Target sequence (a DUF3291 domain-containing protein from Ponticaulis): MPDYHLAQINIAKFRKSRAHPDNRDFYAAIESVHKAADEHAGFVWRWTEDDMPVAIRQFRNPKITINMTVWESLEALGAFAYRQSNHKTVFARKDDWFEPLPVSVALWWVPAGHLPSIEEGKERLDYLETHGPSERAFTFKERFPAPVSVQR

Starting minibinder, 92 residues: SFLRAIIEFLRALIRAVRRAAARKASSSRRRRRRRSSGGFTRRELLTIIEYLEVYLEFFERAERSGDDSGVEEWFEDLEDFLKGALGIFFER

Computed backbone of the complex, before any changes:
Amino acid sequence: MPDYHLAQINIAKFRKSRAHPDNRDFYAAIESVHKAADEHAGFVWRWTEDDMPVAIRQFRNPKITINMTVWESLEALGAFAYRQSNHKTVFARKDDWFEPLPVSVALWWVPAGHLPSIEEGKERLDYLETHGPSERAFTFKERFPAPVSVQR
Amino acid sequence: SFLRAIIEFLRALIRAVRRAAARKASSSRRRRRRRSSGGFTRRELLTIIEYLEVYLEFFERAERSGDDSGVEEWFEDLEDFLKGALGIFFER
């Protein structure tokens, strides 16, 4: 049983209002992506919109959409993110709906059983944008290993 | 002024949506996510309030600073949001 799980936050910024009908296909497609992820080997947890008021206050931009998940390992997340067909289909069309962002994904390790808050995820995105990849927040391109428990 | 009018409208709208959220009975504690006939849940209303607060903060900042940058874009975004989320239309 691993002592740490991999947390992931990703954001995207709509080109038009989040309520604009041009986004209909995105909303229709993303349900399948989330279902596929939630059923994927190594999936642990997804942040739910019950905390949406907090998320809105953190990002202060009505065009930002947020997804945050926890996985047993980086390998499990990578297997989903780079190979799963529903994910690939939505990714191929992202420019139809979204503007590019300088930093849109952050990865970090959490103790097994810890479920990050939106405040934590936002801080990791901000840290990554300011400082680049590090043990505190990183990317698939520049990875950092899970912390090692040395005092038991 | 245009900014003053938007700000006062948003303040009044936020108050009205807060009253609607308050009127949603404590029955939500026992029914959890049960569909009420013909309306928004309390959670949905609270989410709408938070979006409206973000728009309000933007327009208040524009008024205080005298900086009109982005006002037209944000107002258009607000119009689309009100239409899509609440069914509210502005006459142009």
């Amino acid at each position: 049983m691993p002592d740490y799980h991999l947390a992931q936050i990703n954001i995207a910024k709509f080109r038009k209002s989040r309520a604009h009908p041009d986004n209909r296909d995105f909303y229709a497609a993303i349900e399948s992506v989330h279902k596929a992820a939630d059923e994927h080997a190594g999936f642990v947890w997804r942040w739910t919109e019950d905390d949406m008021p907090v998320a809105i206050r953190q990002f202060r931009n009505p065009k930002i959409t947020i997804n945050m998940t926890v996985w047993e390992s980086l390998e499990a997340l990578g297997a989903f993110a780079y190979r799963q067909s529903n994910h690939k289909t939505v990714f191929a069309r992202k420019d139809d709906w979204f503007e590019p962002l300088p930093v849109s994904v952050a990865l970090w390790w959490v103790p097994a059983g810890h479920l990050p808050s939106i405040e934590e995820g936002k801080e990791r995105l901000d840290y990554l944008e300011t400082h680049g990849p590090s043990e505190r927040a990183f990317t698939f391109k520049e990875r950092f290993p899970a912390p090692v428990s040395v005092q038991r | 002024s245009f900014l003053r009018a938007i700000i006062e409208f948003l303040r009044a709208l936020i108050r009205a949506v807060r009253r609607a959220a308050a009127r949603k009975a404590s029955s939500s504690r026992r029914r959890r996510r049960r569909r009420s006939s013909g309306g928004f849940t309390r959670r949905e209303l609270l989410t709408i309030i938070e979006y409206l607060e973000v728009y309000l903060e933007f327009f208040e900042r524009a008024e205080r600073s005298g900086d009109d940058s982005g006002v037209e874009e944000w107002f258009e975004d607000l119009e689309d949001f009100l239409k899509g989320a609440l069914g509210i239309f502005f006459e142009r």

The target site combines a helical patch (Met52, Pro53, Ile56, Arg57) with loops around Ser17 and Pro62. From the binder's second helix, Glu50 and Glu57 form salt bridges with target Arg57 and Arg60, while Tyr51, Val54 and Tyr55 supply packing. From its third helix, Trp74 rests on target Pro62 and Asp77 on target Ser17.

All structures and effects on binding here come from computation rather than experiment. Each design is compared with the parent sequence, the best so far. Residues belong to the binder unless marked as the target's.

Problem: What does E57Q/W74Y/D80N do?

Solution: It is expected to hurt greatly. Gln57 lacks the charge that pairs with target Arg60, Tyr74 offers target Pro62 a smaller ring, and Asn80 neutralizes a residue grazing the target's Ser17 loop. No reliable bound structure emerges, so the causes cannot be separated.

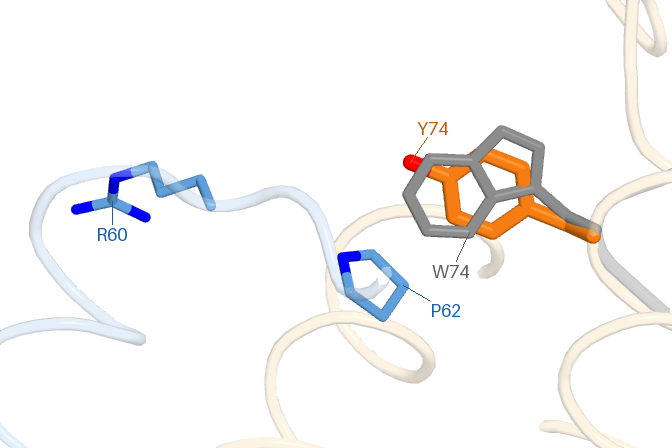
W74Y is overlaid on the parent's pose near target Arg60 and Pro62, with the old side chain gray, the new one orange and target residues blue. Each close-up shows one of several predicted models, with close polar atoms joined by dashes; the text goes by what most predictions agree on, which may be fewer bonds.

Problem: How does E57W/D77W fare?

Solution: This pair is expected to hurt badly, and the binder's placement becomes uncertain. Bulky rings replace the acids facing target Arg60 and Ser17, so lost charge pairing and crowding are both plausible causes.

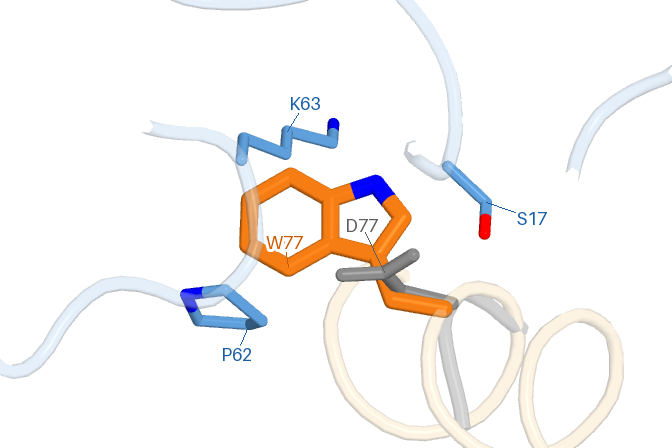
D77W is overlaid on the parent's pose beside target Ser17, Pro62 and Lys63.

Problem: What about Y51H/E57D?

Solution: These mutations are expected to hurt severely. In the parent, Tyr51 hydrogen-bonds to target Arg18 and lies against target Ile56 and Pro62. Histidine may cover less of that surface, and aspartate may fall short of target Arg60, though there is no dependable pose to check.

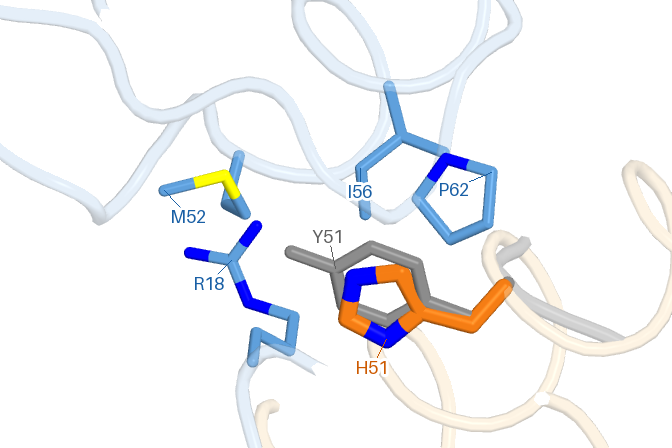
Y51H is overlaid on the parent's pose among target Arg18, Met52, Ile56 and Pro62.

Problem: What follows from E50G/G84K?

Solution: The design is expected to hurt greatly, with no clear docking. Gly50 gives up the side chain lying against target Pro53, Ile56 and Arg57, while Lys84 adds length and positive charge near target Ala19. This design alone cannot assign the blame.

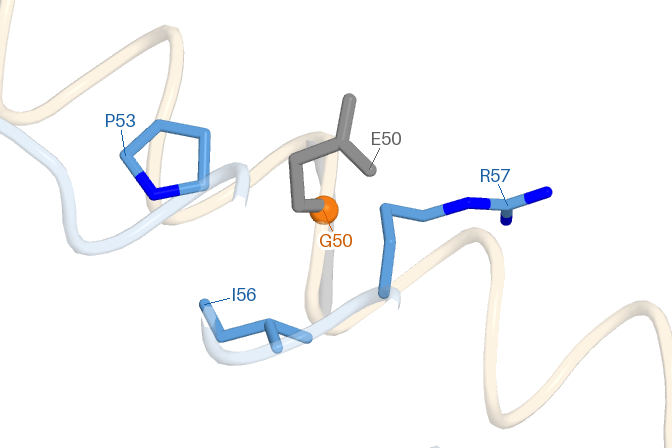
E50G is overlaid on the parent's pose by target Pro53, Ile56 and Arg57.

Problem: How does E50K/E53A compare?

Solution: It is expected to hurt sharply, leaving the complex unresolved. Lysine reverses the charge facing target Arg57, which suggests repulsion. Glu53 has no lasting contact, but its removal also makes the second helix less acidic.

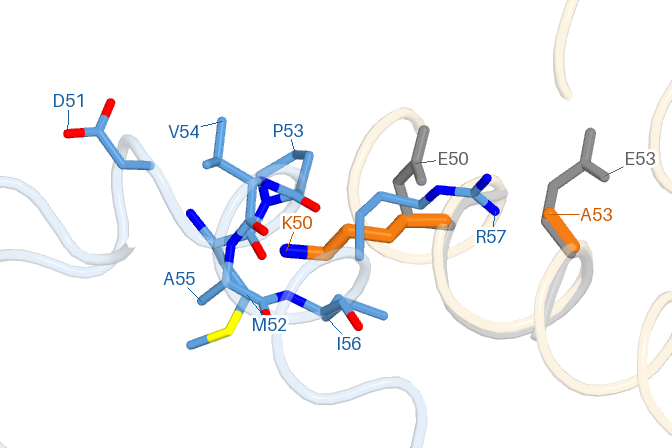
E50K/E53A is overlaid on the parent's pose along target Asp51 through Arg57.

Problem: What is the effect of Y51W/E53Q/D77Y?

Solution: Together they are expected to hurt badly. Larger aromatics replace the residues against target Arg18 and Ser17, and Gln53 removes a charge with no steady partner. The rings may fit poorly, but the predicted arrangement is too uncertain to tell.

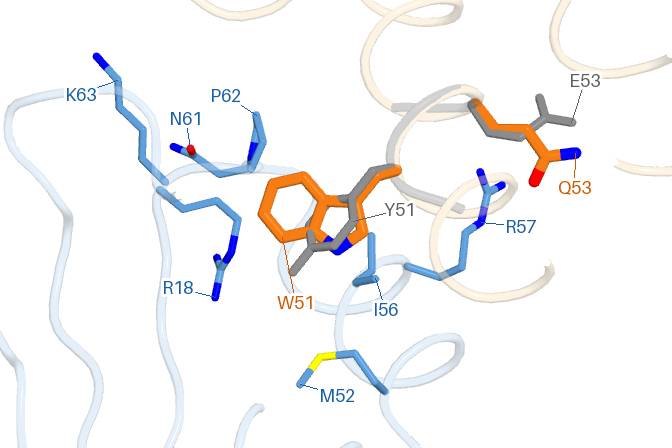
Y51W/E53Q is overlaid on the parent's pose near target Arg18, Ile56, Arg57 and Pro62.

Problem: What happens with E50Q/Y51F?

Solution: This design is expected to hurt greatly and finds no convincing pose. Both mutations roughly preserve shape, but they remove the charge that pairs with target Arg57 and the hydroxyl available to target Arg18. Losing both polar groups at once may be the cause.

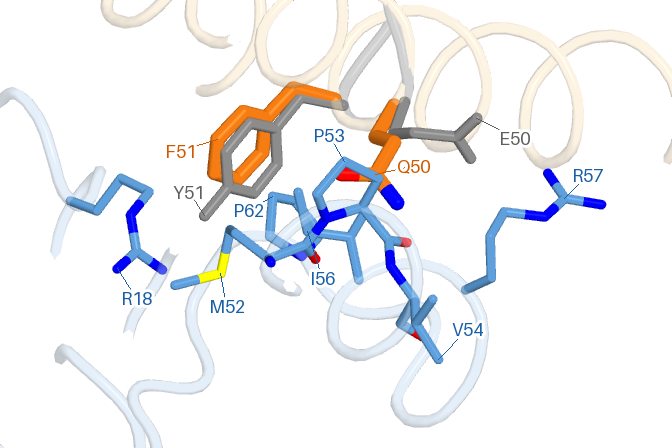
E50Q/Y51F is overlaid on the parent's pose near target Arg18, Ile56 and Arg57.

Problem: Where does E53W/E73T lead?

Solution: It is expected to hurt. Trp53 only brushes target Arg57, while the shorter Thr73 loses a faint contact with target Lys63. Weaker attraction to that lysine could contribute, though such marginal contacts explain little.

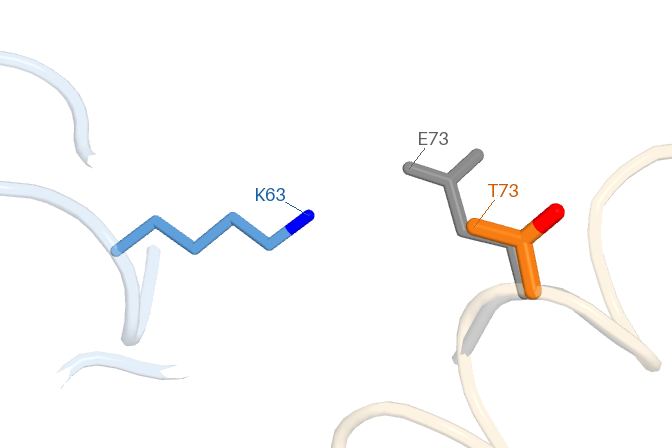
E73T is shown with target Lys63.

Problem: What does S28G/E50G do?

Solution: It is expected to help, and it becomes the parent sequence. Loop position 28 makes no steady contact either way. Gly50 surrenders the salt bridge to target Arg57 and merely grazes target Ile56, so contacts do not explain the gain. Since E50G also appears in E50G/G84K, suspicion for that loss now falls on Lys84.

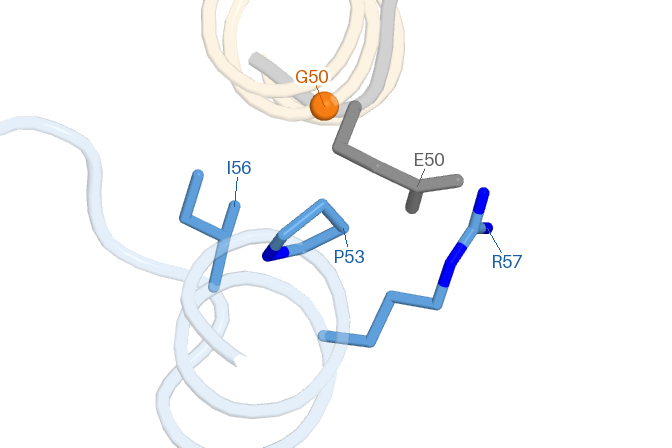
E50G is shown with target Pro53, Ile56 and Arg57.

Problem: How does L46F/E57K/G84D fare?

Solution: The trio is expected to hurt severely, with no trustworthy placement. Lys57 puts a positive charge where glutamate pairs with target Arg60, inviting repulsion. Phe46 and Asp84 add bulk near target Pro53 and Ala19, respectively, and may share responsibility.

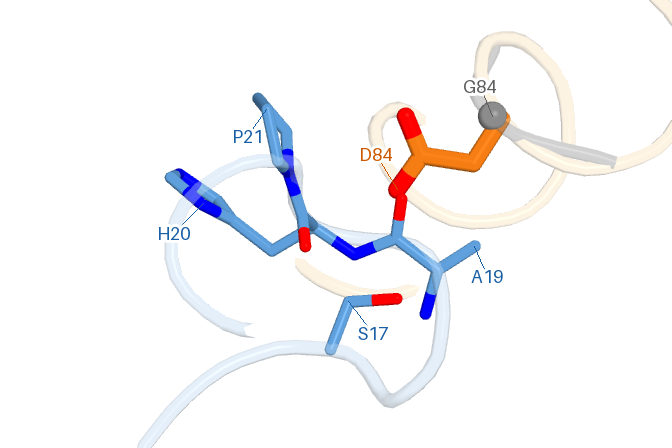
G84D is overlaid on the parent's pose near target Ser17, Ala19, His20 and Pro21.

Problem: What about R32S/D77A?

Solution: It is expected to make little difference, so the parent stays. Loop position 32 remains outside the interface, while Ala77 meets target Pro62 instead of Ser17. The binder shifts, moving Tyr51 from target Arg18 and Pro62 onto target Met52 and Pro53. Gains and losses apparently cancel.

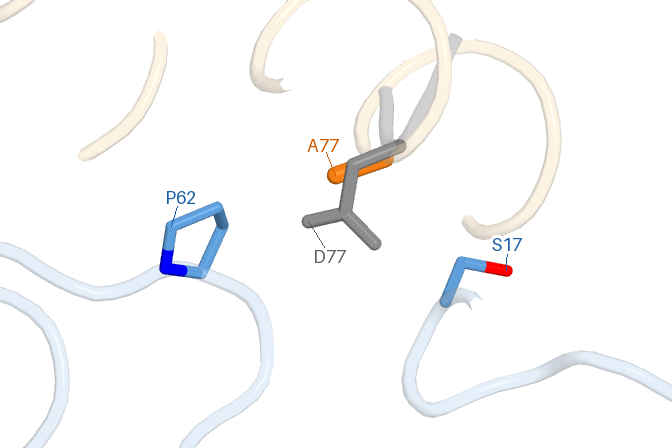
D77A appears with target Ser17 and Pro62, the old binder overlaid on the new pose.

Problem: What comes of L3I/L82A?

Solution: These mutations are expected to be neutral and are not kept. Neither position, in the first and third helices, holds a target contact before or after.

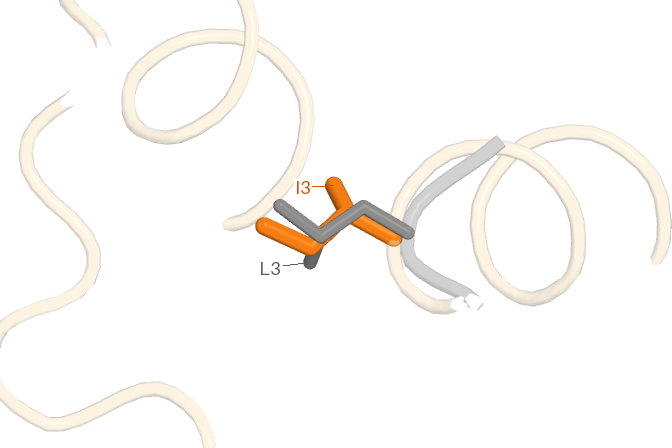
L3I is shown with no target residue close enough to draw.

Problem: How does D77V/A85W compare?

Solution: The pair is expected to help and is carried forward. Val77 keeps the contact with target Ser17 and adds target Pro62 and Lys63, whose ring and aliphatic stem plausibly suit a small hydrophobic group. Trp85 loses alanine's light touch on target Ala19. The binder shifts: Tyr51 gives up its hydrogen bond to target Arg18 and gains target Met52 and Pro53, while Val54 trades target Arg60 for Pro53. Valine's packing may explain the gain, but it is not tested alone.

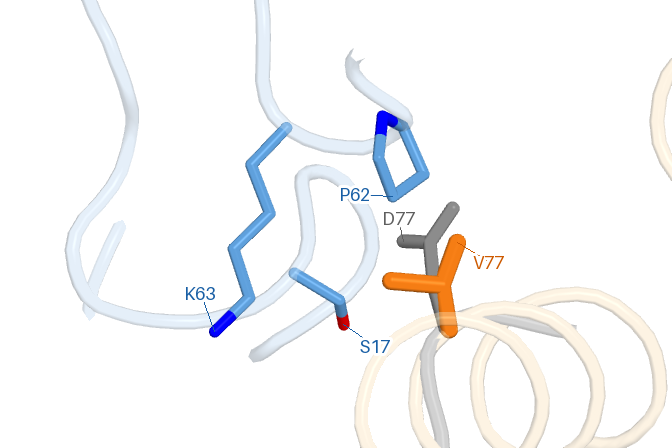
D77V appears with target Ser17, Pro62 and Lys63, the old binder overlaid on the new pose.

Problem: What is the effect of V54A/D80E?

Solution: It is expected to hurt greatly, and docking becomes unreliable. In the parent, Val54 nestles against target Pro53, Ile56 and Arg57, and Asp80 hydrogen-bonds to target Ser17. Alanine may leave a gap, and glutamate may overreach the serine.

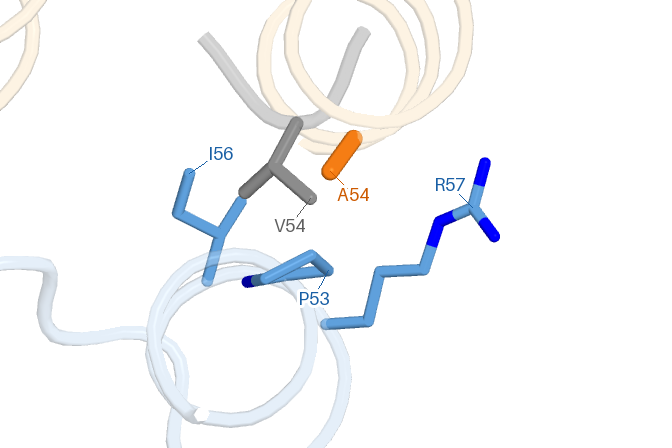
V54A is shown with target Pro53, Ile56 and Arg57.

Problem: What happens with V54L/E57Y?

Solution: This design is expected to hurt badly, with no settled pose. Leucine may crowd the target helix where valine fits, and tyrosine cannot keep Glu57's salt bridge, which is now with target Arg57.

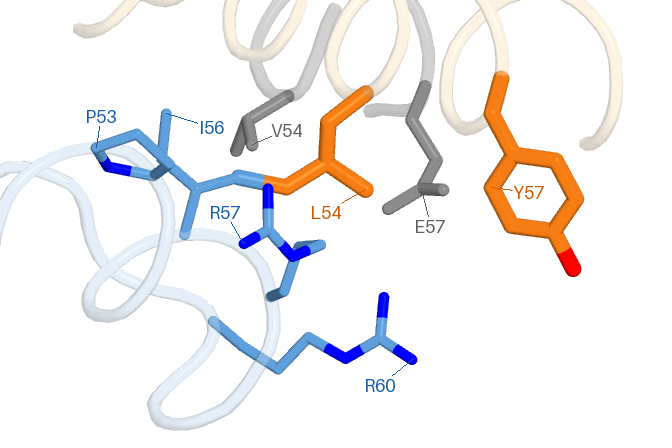
V54L/E57Y is shown with target Pro53, Ile56, Arg57 and Arg60.

Problem: Where does R43W/G50S/E76K lead?

Solution: It is expected to hurt severely, leaving no credible complex. Arg43 pairs with target Asp50 and Glu76 with target Lys63, so removing one charge and reversing the other probably breaks both bridges. Ser50 also adds a side chain near target Pro53.

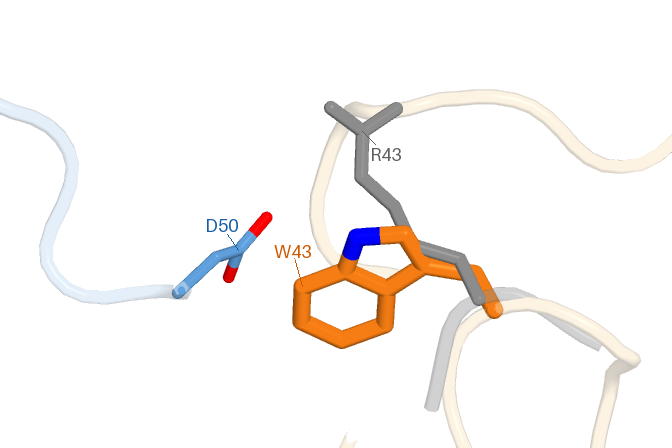
R43W is overlaid on the parent's pose beside target Asp50.

Problem: What does T47I/E79R/G84A do?

Solution: It is expected to help, giving a new parent sequence. Ile47 packs against target Asp50, which threonine only skims. Ala84 gains a light contact with target Ala19 and may steady the third helix, while position 79 still has no lasting partner. Their contributions cannot be separated.

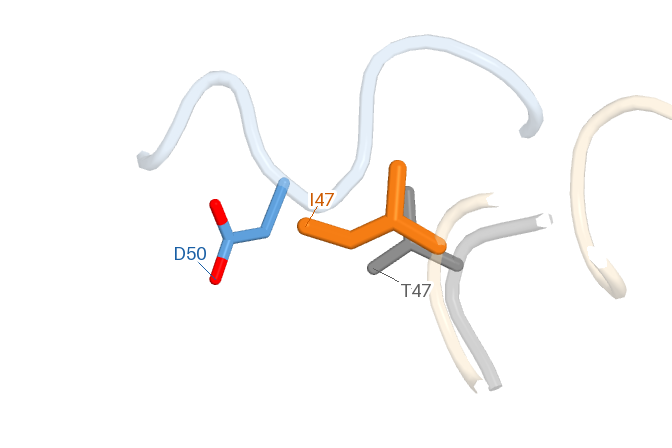
T47I is shown with target Asp50.

Problem: How does I47F/Y51W fare?

Solution: These mutations are expected to hurt. Phe47 loses target Asp50, while Trp51 keeps tyrosine's partners and adds target Arg18. Elsewhere, Val54 and Trp74 lose target Ile56, and Glu73 loses target Pro62, suggesting that the larger rings disturb neighboring packing.

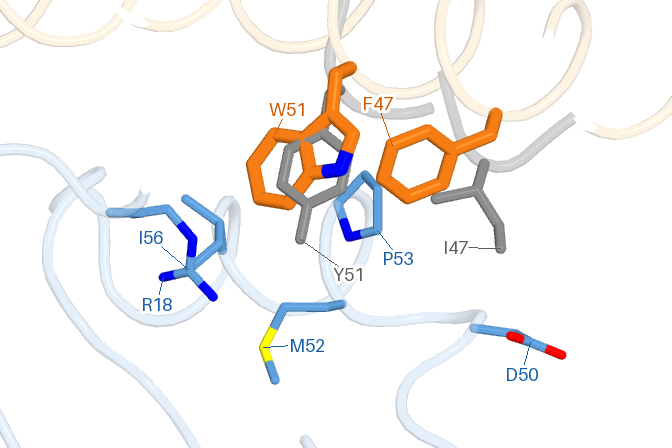
I47F/Y51W is shown with target Arg18, Asp50, Met52, Pro53 and Ile56.

The best design carries S28G/T47I/E50G/D77V/E79R/G84A/A85W. Together these mutations are expected to help greatly relative to the start, and the interface is predicted with confidence.

Final sequence: SFLRAIIEFLRALIRAVRRAAARKASSGRRRRRRRSSGGFTRRELLIIIGYLEVYLEFFERAERSGDDSGVEEWFEVLRDFLKAWLGIFFER

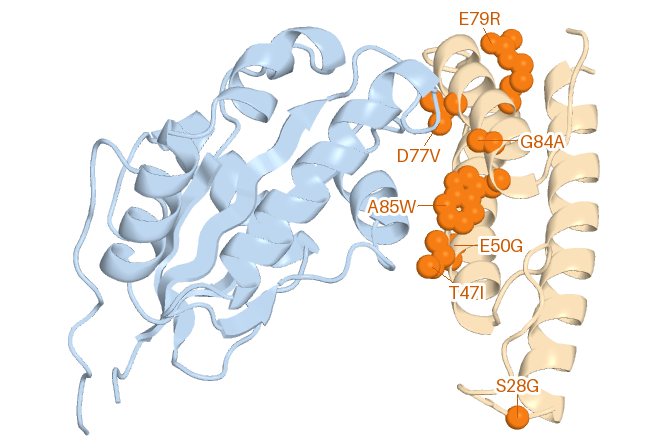
The final complex shows the target in pale blue and the binder in pale orange, with side chains that differ from the start as orange spheres.

The predictions favor a closely fitted hydrophobic center. Tyr51 covers target Met52, Pro53 and Ile56, Val54 meets target Ile56 and Arg57, and Trp74 spans target Ile56 and Arg60 through Pro62. Branched aliphatic residues extend this packing, with Ile47 at target Asp50 and Val77 between the target's Ser17 and Pro62 loops. Glycine is accommodated at position 50.

Around that center, they favor complementary polar groups: Arg43 for target Asp50, Glu57 for target Arg57, Glu73 for target Lys13 and Lys63, Glu76 for target Lys63, and Asp80 for target Ser17.

They disfavor designs that replace Tyr51 or Glu57, resize Val54, put aromatics at 47 or 77, or place lysine at 50, 76 or 84. Every design changes several residues, so these preferences remain inferences from combinations.